User: I want to learn what makes a nanobody suit prefoldin subunit 2 from Debaryomycetaceae, part of a chaperone complex that passes unfolded proteins to a chaperonin. These are the sequences, each numbered sequentially from its first residue.
Target, prefoldin subunit 2: MSTNAEKEQISQKLQQQYNIYQENIAELENQLSSVSMQINEHVIVENTLNGIPAEEKKNRKCFKMIGGVLVNKTVDEVLNILKEEVATLTEQRAKAEAELTKNRKELEKWKTSNHIKIIRGNQPV
Starting nanobody: DVQLVESGGGLVQPGGSLRLSCAASESLSNYALMAWYRQGPGEQRELVAVILNAGNTDYADSVKGRFTISRDNAKNMVYLLMSNLRPEDTAVYYCNRGRYGPWGQGTQVTVSS

Computed backbone of the complex, before any changes:
């Protein structure tokens, strides 16, 4: 039989672990939002550049920020770079989505294993 | 709560390199991500780099291509390798498991021309 001090310490540890899960999930959601915004920005630029006539894409110059330095590239070269960057970002998004799903499942398993009832206001959560 | 101790800062010339270290008191695998932040004089703390438990990384635009975040779960360490440093990179650098506290003392990086 646990003492009152032991029961309070256990409750504090459970609350801390719940907070860690919630914070982990919130950070993964922020990362997904950030990656999704980057993909959308790339797609917008791609659509704009694809509106340029095909013969101009090989010769027309534009500037691209690479490693903090503006470099001179043709439209066609920038389109290839953007395509590669979108592929990388899409892979990153998929990994973050999988990690988020994993963390949500772990939280639910943890709640069940510890018989956790989260009350928000006057209702169980 | 995890304790995080940053180290490896110092004075460096523009174009130089430094490797920052972050020692954690608990297993890093408990956290979905680890991150580096920085705070310049009179500025808000800003995100610099993040590494997820799965190993994927992301960076602030201002440091992409120059900084590399990594982790060593066996040693409970997070690293920030900084290359081609600029005066604008001058700040106190912090390691954390996201933007939620607690924060350590940080490590000062000064890039002087």
How does the starting design sit?

Advisor: Everything here, structures and binding effects alike, is computed; no one's laboratory measurements enter into it. The nanobody lies against helices of the target, using all three CDRs. In CDR1, Asn30 and Ala32 make backbone hydrogen bonds to target Asn24, Tyr31 packs on target Ile20, and Leu33 packs on target Glu27. In CDR2, Leu52 packs on target Leu28 and Ala96, Asn56 on target Lys95, and Asp58 hydrogen-bonds to target Gln38. In CDR3, Arg97 and Arg99 form salt bridges with target Glu23 and Glu27, and Tyr100 packs on both acids.

User: Take L52P/R99K first. What happens?

Advisor: Leu52 packs on target Leu28 and Ala96, while Arg99 packs on target Glu27 and forms a salt bridge with it. The candidate is predicted to diminish binding greatly, so the starting design remains the current lead. The model finds no placement it trusts, leaving no new contacts to read. Lys keeps Arg's positive charge, so charge loss is not the likely reason, and the pair doesn't show which change hurts.

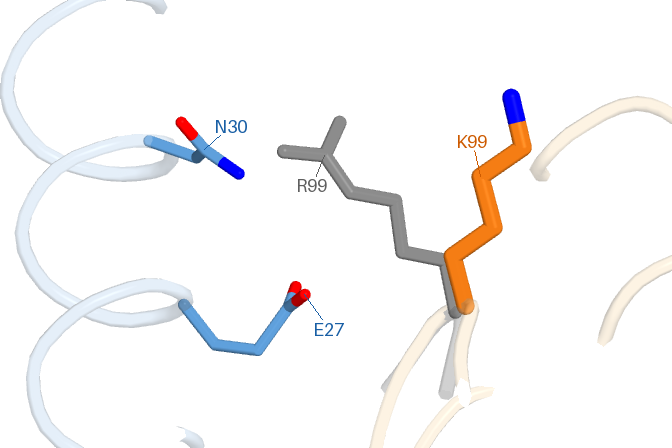
R99K laid onto the earlier design's pose, near target Glu27 and Asn30; the old side chain is gray, the new one orange and the target blue. Dashes in these pictures mark polar contacts in a single prediction; the text goes by what most predictions agree on, which may be fewer bonds.

User: And N53S/N56S, both in CDR2?

Advisor: Asn53 only grazes target Glu99 and Lys102, and Asn56 packs on target Lys95. Predicted affinity is essentially unchanged, and the current lead stays. Ser53 gains a hydrogen bond to target Glu99, and Ser56 still packs on Lys95. Probably one small polar residue simply stands in for another at both positions.

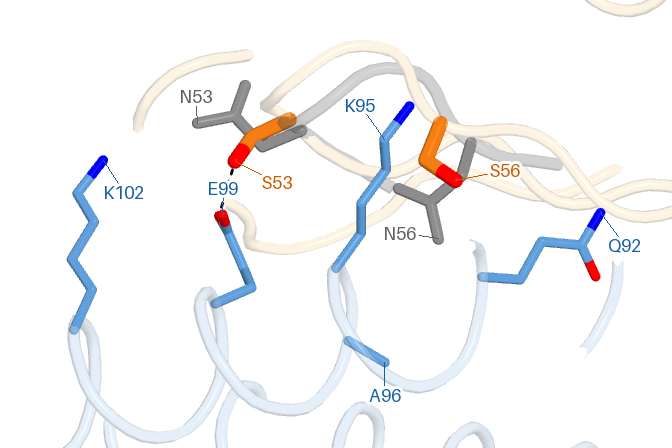
N53S and N56S, with target Gln92, Lys95, Ala96, Glu99 and Lys102.

User: What about A54N/D58T?

Advisor: Ala54 has only a slight touch on target Glu99, and Asp58 hydrogen-bonds to target Gln38. Predicted affinity increases by a large margin, and this candidate becomes the current lead. Asn54 now hydrogen-bonds to the backbone of target Lys95 and packs on Glu99; Thr58 gives up the Gln38 bond and packs on target Gln92. Asn's polar side chain can make a hydrogen bond that Ala's cannot, which may be part of the gain, though the two changes are not separated.

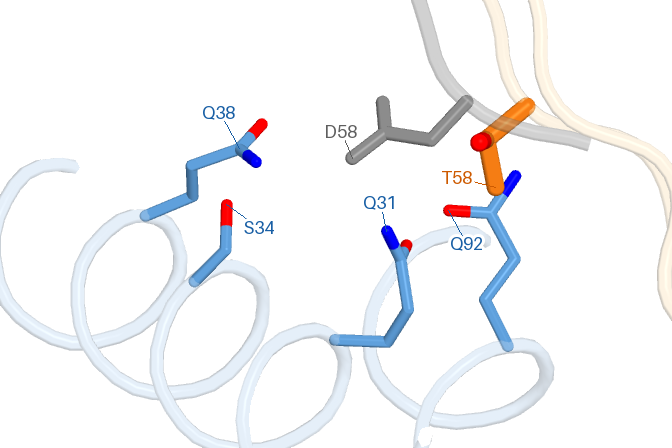
D58T, with target Gln31, Ser34, Gln38 and Gln92.

User: Now N54E/R97K, on that lead?

Advisor: Asn54 has the contacts just described, and Arg97 forms a salt bridge with target Glu23. This candidate is predicted to diminish binding greatly and is not carried forward. Glu54 does pair with target Lys102, but it also sits near Glu99, another negative charge. Lys97 keeps the salt bridge to Glu23, while Arg99 loses its own to Glu27. Repulsion between the two acids is a plausible cause, though R97K could contribute.

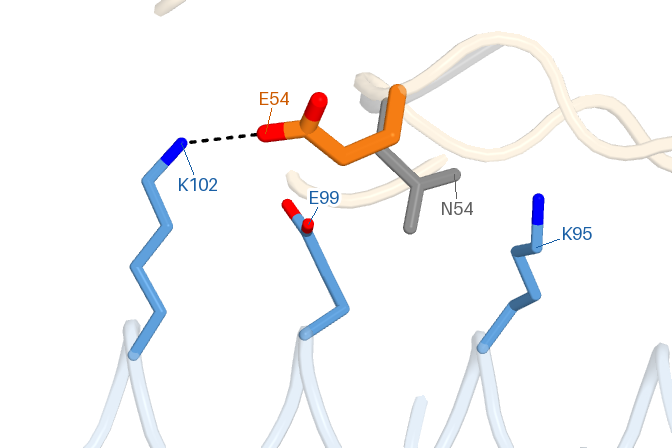
N54E, with target Lys95, Glu99 and Lys102.

User: How does Y31L/L52M do?

Advisor: In the current lead, Tyr31 lightly touches target Asn24 and Leu52 packs on target Ala96. Again there is a large predicted loss of binding, and the lead is kept. No reliable placement emerges, so the contacts can't explain the result. Leu31 does lack Tyr's aromatic ring and hydroxyl, which may matter, but L52M came with it.

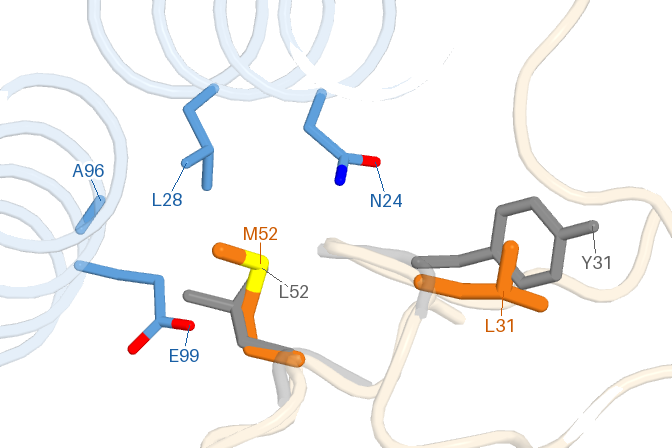
Y31L and L52M laid onto the earlier design's pose, with target Asn24, Leu28, Ala96 and Glu99.

User: Suppose the change is T58Q/R99K.

Advisor: Thr58 packs on target Gln92. Arg99 packs on target Glu27, forms a salt bridge with it, and makes a backbone hydrogen bond to it. Predicted affinity decreases sharply, leaving the current lead in place. The model is unsure where this candidate sits. R99K has now appeared in two poor pairs with different partners, which hints that Lys is a weak substitute here without proving it.

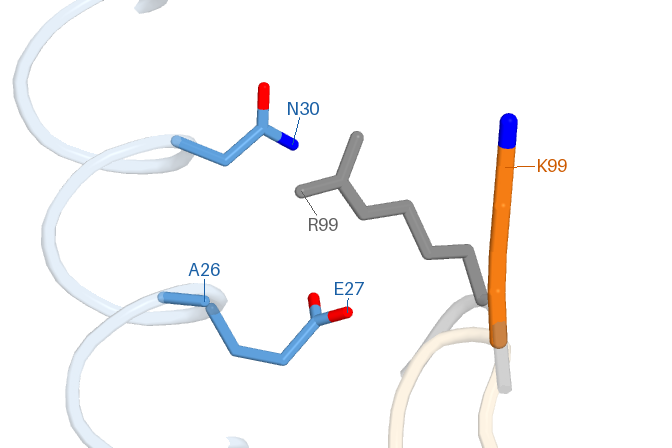
R99K laid onto the earlier design's pose, with target Ala26, Glu27 and Asn30.

User: What does N56S do by itself?

Advisor: Asn56 packs on target Lys95. Alone on this lead, the change is predicted to boost binding, and the candidate becomes the current lead. Ser56 keeps the Lys95 packing, and nearby Thr58 gains a hydrogen bond to target Gln31. That extra bond may account for the gain, since the contact at position 56 itself looks the same.

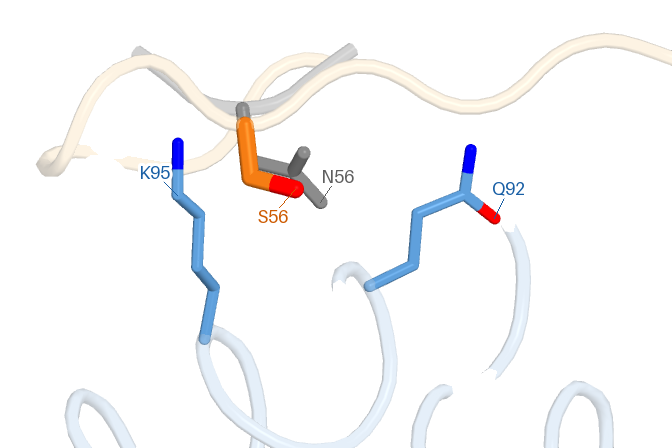
N56S, with target Gln92 and Lys95.

User: Next, N30Q/G98R?

Advisor: Asn30 makes a backbone hydrogen bond to target Asn24, and Gly98 just brushes target Glu27. Predicted affinity increases clearly, and this becomes the current lead. Gln30 keeps the backbone bond. Arg98 forms a salt bridge with target Glu23 and packs on Glu27, while Arg99 and Tyr100 lose packing on these acids. A positive charge beside two acids probably helps, but N30Q isn't tested separately.

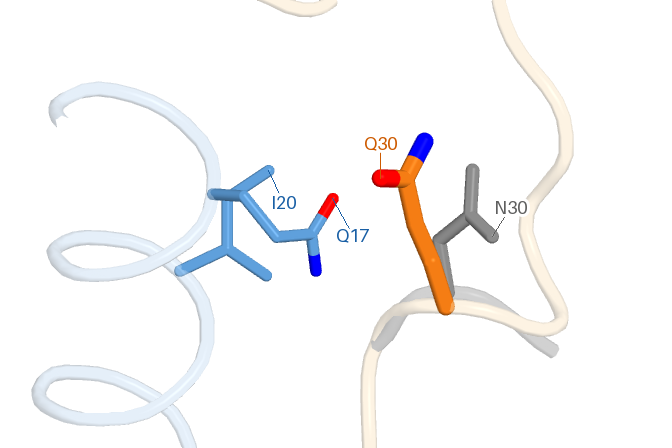
N30Q, with target Gln17 and Ile20.

User: Could Y31R/S56Q add to that?

Advisor: Tyr31 packs on target Ile20, and Ser56 packs on target Lys95. The candidate is predicted to diminish binding, so the lead holds. Yet it gains contacts: Arg31 still packs on Ile20 and adds a salt bridge with target Glu23, Gln56 packs on target Gln92 as well as Lys95, and Gln30 reaches target Gln17 and Ile20. The contacts don't explain the loss.

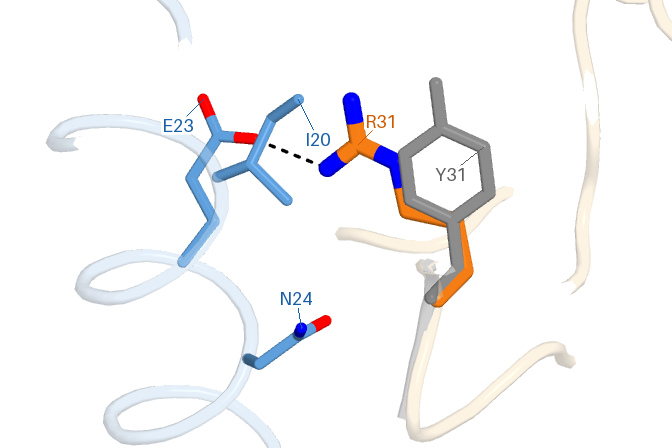
Y31R, with target Ile20, Glu23 and Asn24.

User: What if position 54 turns positive, with N54K?

Advisor: Asn54 hydrogen-bonds to target Glu99 and to the backbone of target Lys95, and packs on Glu99. The predicted drop in binding is large, and the current lead is retained. The model gives no dependable placement for Lys54. An opposite charge near Glu99 might seem favorable, but nearby Lys95 and Lys102 are positive too, and repulsion from them may be the problem.

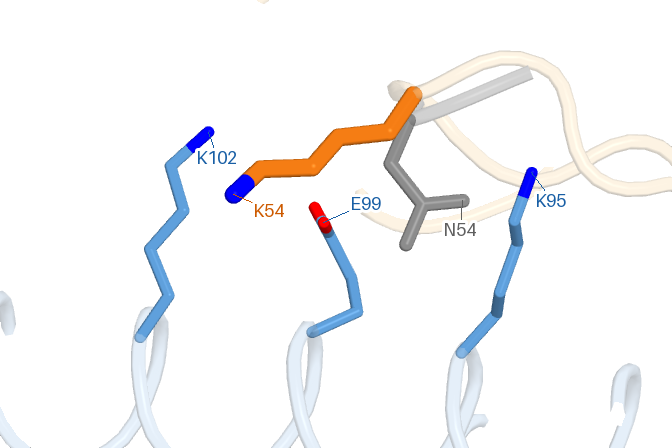
N54K laid onto the earlier design's pose, with target Lys95, Glu99 and Lys102.

User: And Y31T alone?

Advisor: Tyr31 packs on target Ile20. With this one change, predicted affinity falls steeply, and the lead does not move. The pose is too uncertain to show what Thr31 touches. Thr is much smaller and has no aromatic ring, so lost packing on Ile20 is the likely reason.

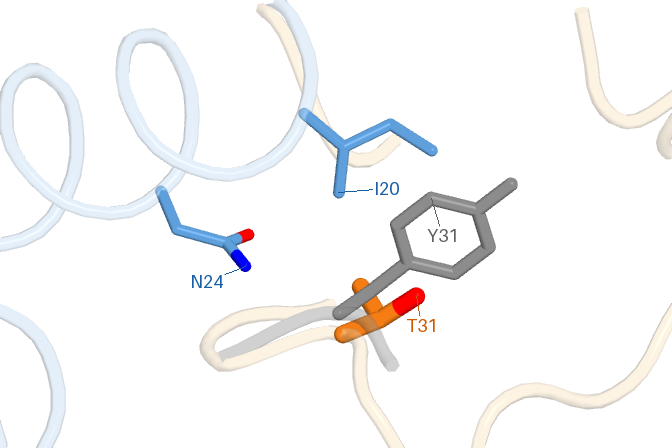
Y31T laid onto the earlier design's pose, with target Ile20 and Asn24.

User: Then N54V/T58Y?

Advisor: Asn54 has its two hydrogen bonds and its packing on target Glu99; Thr58 hydrogen-bonds to target Gln31 and packs on Gln92. Predicted affinity decreases, and the current lead survives. Val54 keeps only the Glu99 packing. Tyr58 packs on target Gln31, Val35 and Gln38 and hydrogen-bonds to Gln38, while Leu52 loses its packing on Leu28. Val's side chain can't hydrogen-bond, which may outweigh Tyr58's new contacts.

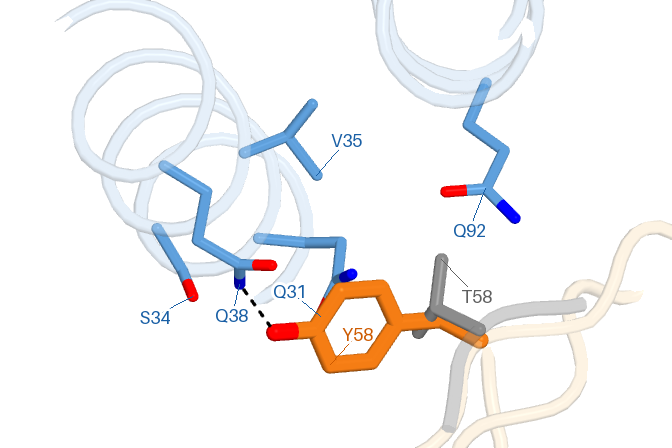
T58Y, with target Gln31, Ser34, Val35, Gln38 and Gln92.

User: Would S56Y/Y100Q change the picture?

Advisor: Ser56 packs on target Lys95, and Tyr100 only skims target Glu23 and Glu27. This candidate is predicted to diminish binding and is set aside. Tyr56 packs on target Glu91, Gln92 and Lys95, but Gln100 has no steady contact. Thr57 and Thr58 lose hydrogen bonds to target Gln92 and Gln31, and Leu52 loses its packing on Leu28. Tyr56's bulk may disturb its neighbors, though Y100Q clouds the comparison.

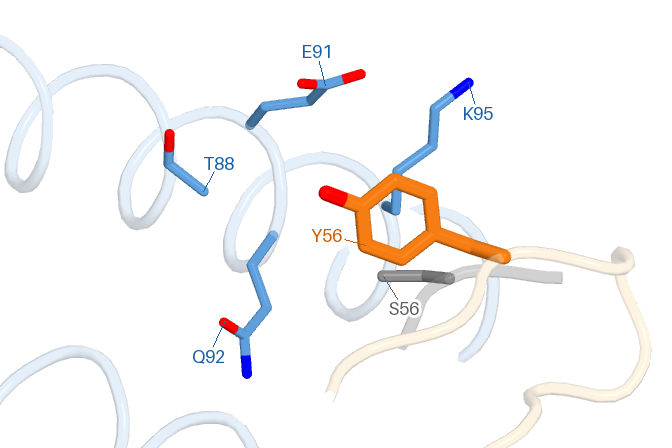
S56Y, with target Thr88, Glu91, Gln92 and Lys95.

User: How about N54R/S56N?

Advisor: Asn54 bonds to target Glu99 and the Lys95 backbone, and Ser56 packs on Lys95. A large loss of binding is predicted, so the lead is unchanged. No trustworthy placement comes out. Arg54 brings a long positive side chain near target Lys95 and Lys102, a likely source of trouble, as with Lys54, but S56N is present too.

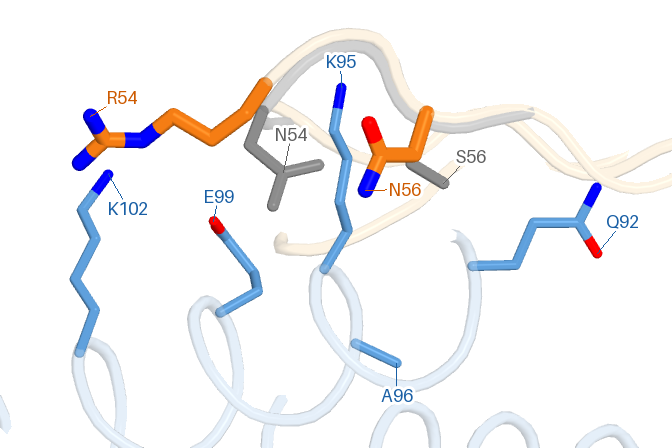
N54R and S56N laid onto the earlier design's pose, with target Gln92, Lys95, Ala96, Glu99 and Lys102.

User: Y31H/S56L?

Advisor: Tyr31 packs on target Ile20, Ser56 on target Lys95. Predicted affinity drops heavily, and the current lead remains. His31 scarcely meets target Ile20 and Asn24. Leu56 packs on Gln92 and Lys95, but Asn54 loses its hydrogen bond to Glu99 and Thr57 its backbone bond to Gln92. Weaker packing by the smaller His ring may contribute, as may the S56L change.

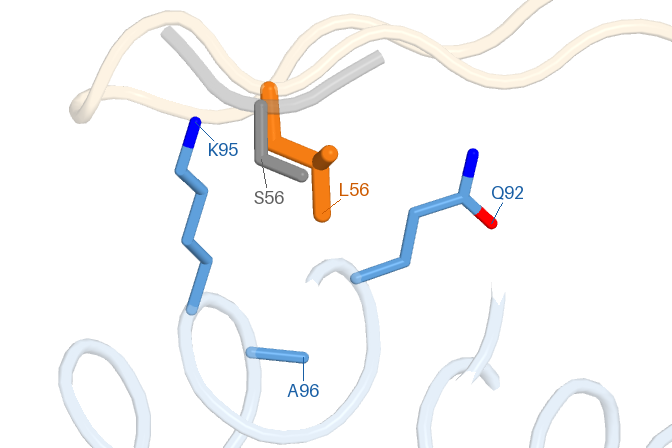
S56L, with target Gln92, Lys95 and Ala96.

User: And L33F/R98Y?

Advisor: Leu33 packs on target Glu27; Arg98 packs there too and forms a salt bridge with Glu23. The candidate is predicted to diminish binding greatly, so it is not adopted. Phe33 packs on target Glu27, Leu28 and Gln31, but Tyr98 keeps only the Glu27 packing, and Ala32, Val50 and Leu52 each lose a packing contact. Tyr cannot replace Arg's charge, a probable factor alongside L33F.

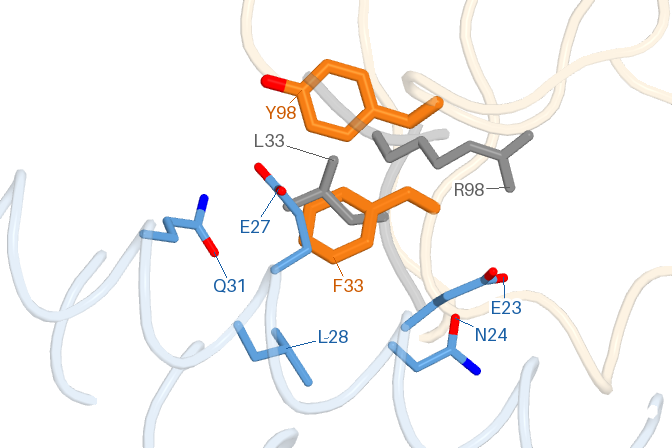
L33F and R98Y, with target Glu23, Asn24, Glu27, Leu28 and Gln31.

User: Which design comes out best overall?

Advisor: The candidate that introduced N30Q/G98R. Relative to the start it carries N30Q/A54N/N56S/D58T/G98R, and its predicted affinity is far higher.
Best design: DVQLVESGGGLVQPGGSLRLSCAASESLSQYALMAWYRQGPGEQRELVAVILNNGSTTYADSVKGRFTISRDNAKNMVYLLMSNLRPEDTAVYYCNRRRYGPWGQGTQVTVSS

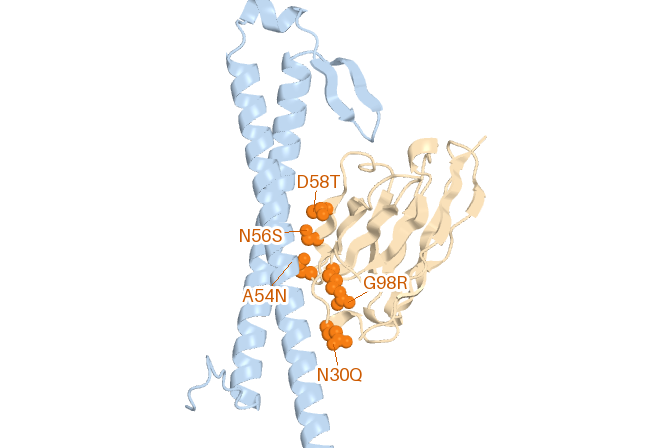
The whole final complex, target pale blue and binder pale orange, with side chains that differ from the start as orange spheres.

User: So what does this target want from a binder?

Advisor: The predictions favor an aromatic Tyr31 over target Ile20: Thr alone is much worse, and Leu, Arg and His also lose, though in pairs. At position 54 they favor Asn, a compact polar residue that bonds to target Glu99 and the Lys95 backbone. Lys alone fails there, and Glu, Arg and Val fail in pairs, so avoid either charge.

Position 56 favors small Ser against target Lys95. Replacing Asn with it helps in the single test, while larger Gln, Tyr and Leu appear only in losing pairs. Thr58 suits target Gln31 and Gln92; Gln and Tyr do worse there, again in pairs.

Facing target Glu23 and Glu27, the predictions favor positive charge: Arg97 and Arg98 both form salt bridges with Glu23. Keeping Arg99 looks prudent, since both pairs containing Lys99 lose heavily, although Arg99 is not among the final design's main contacts. Leu33 and Leu52 supply packing, and every pair that alters either one loses. Finally, added contacts alone are a poor guide: several candidates gain them and are still predicted to bind less well.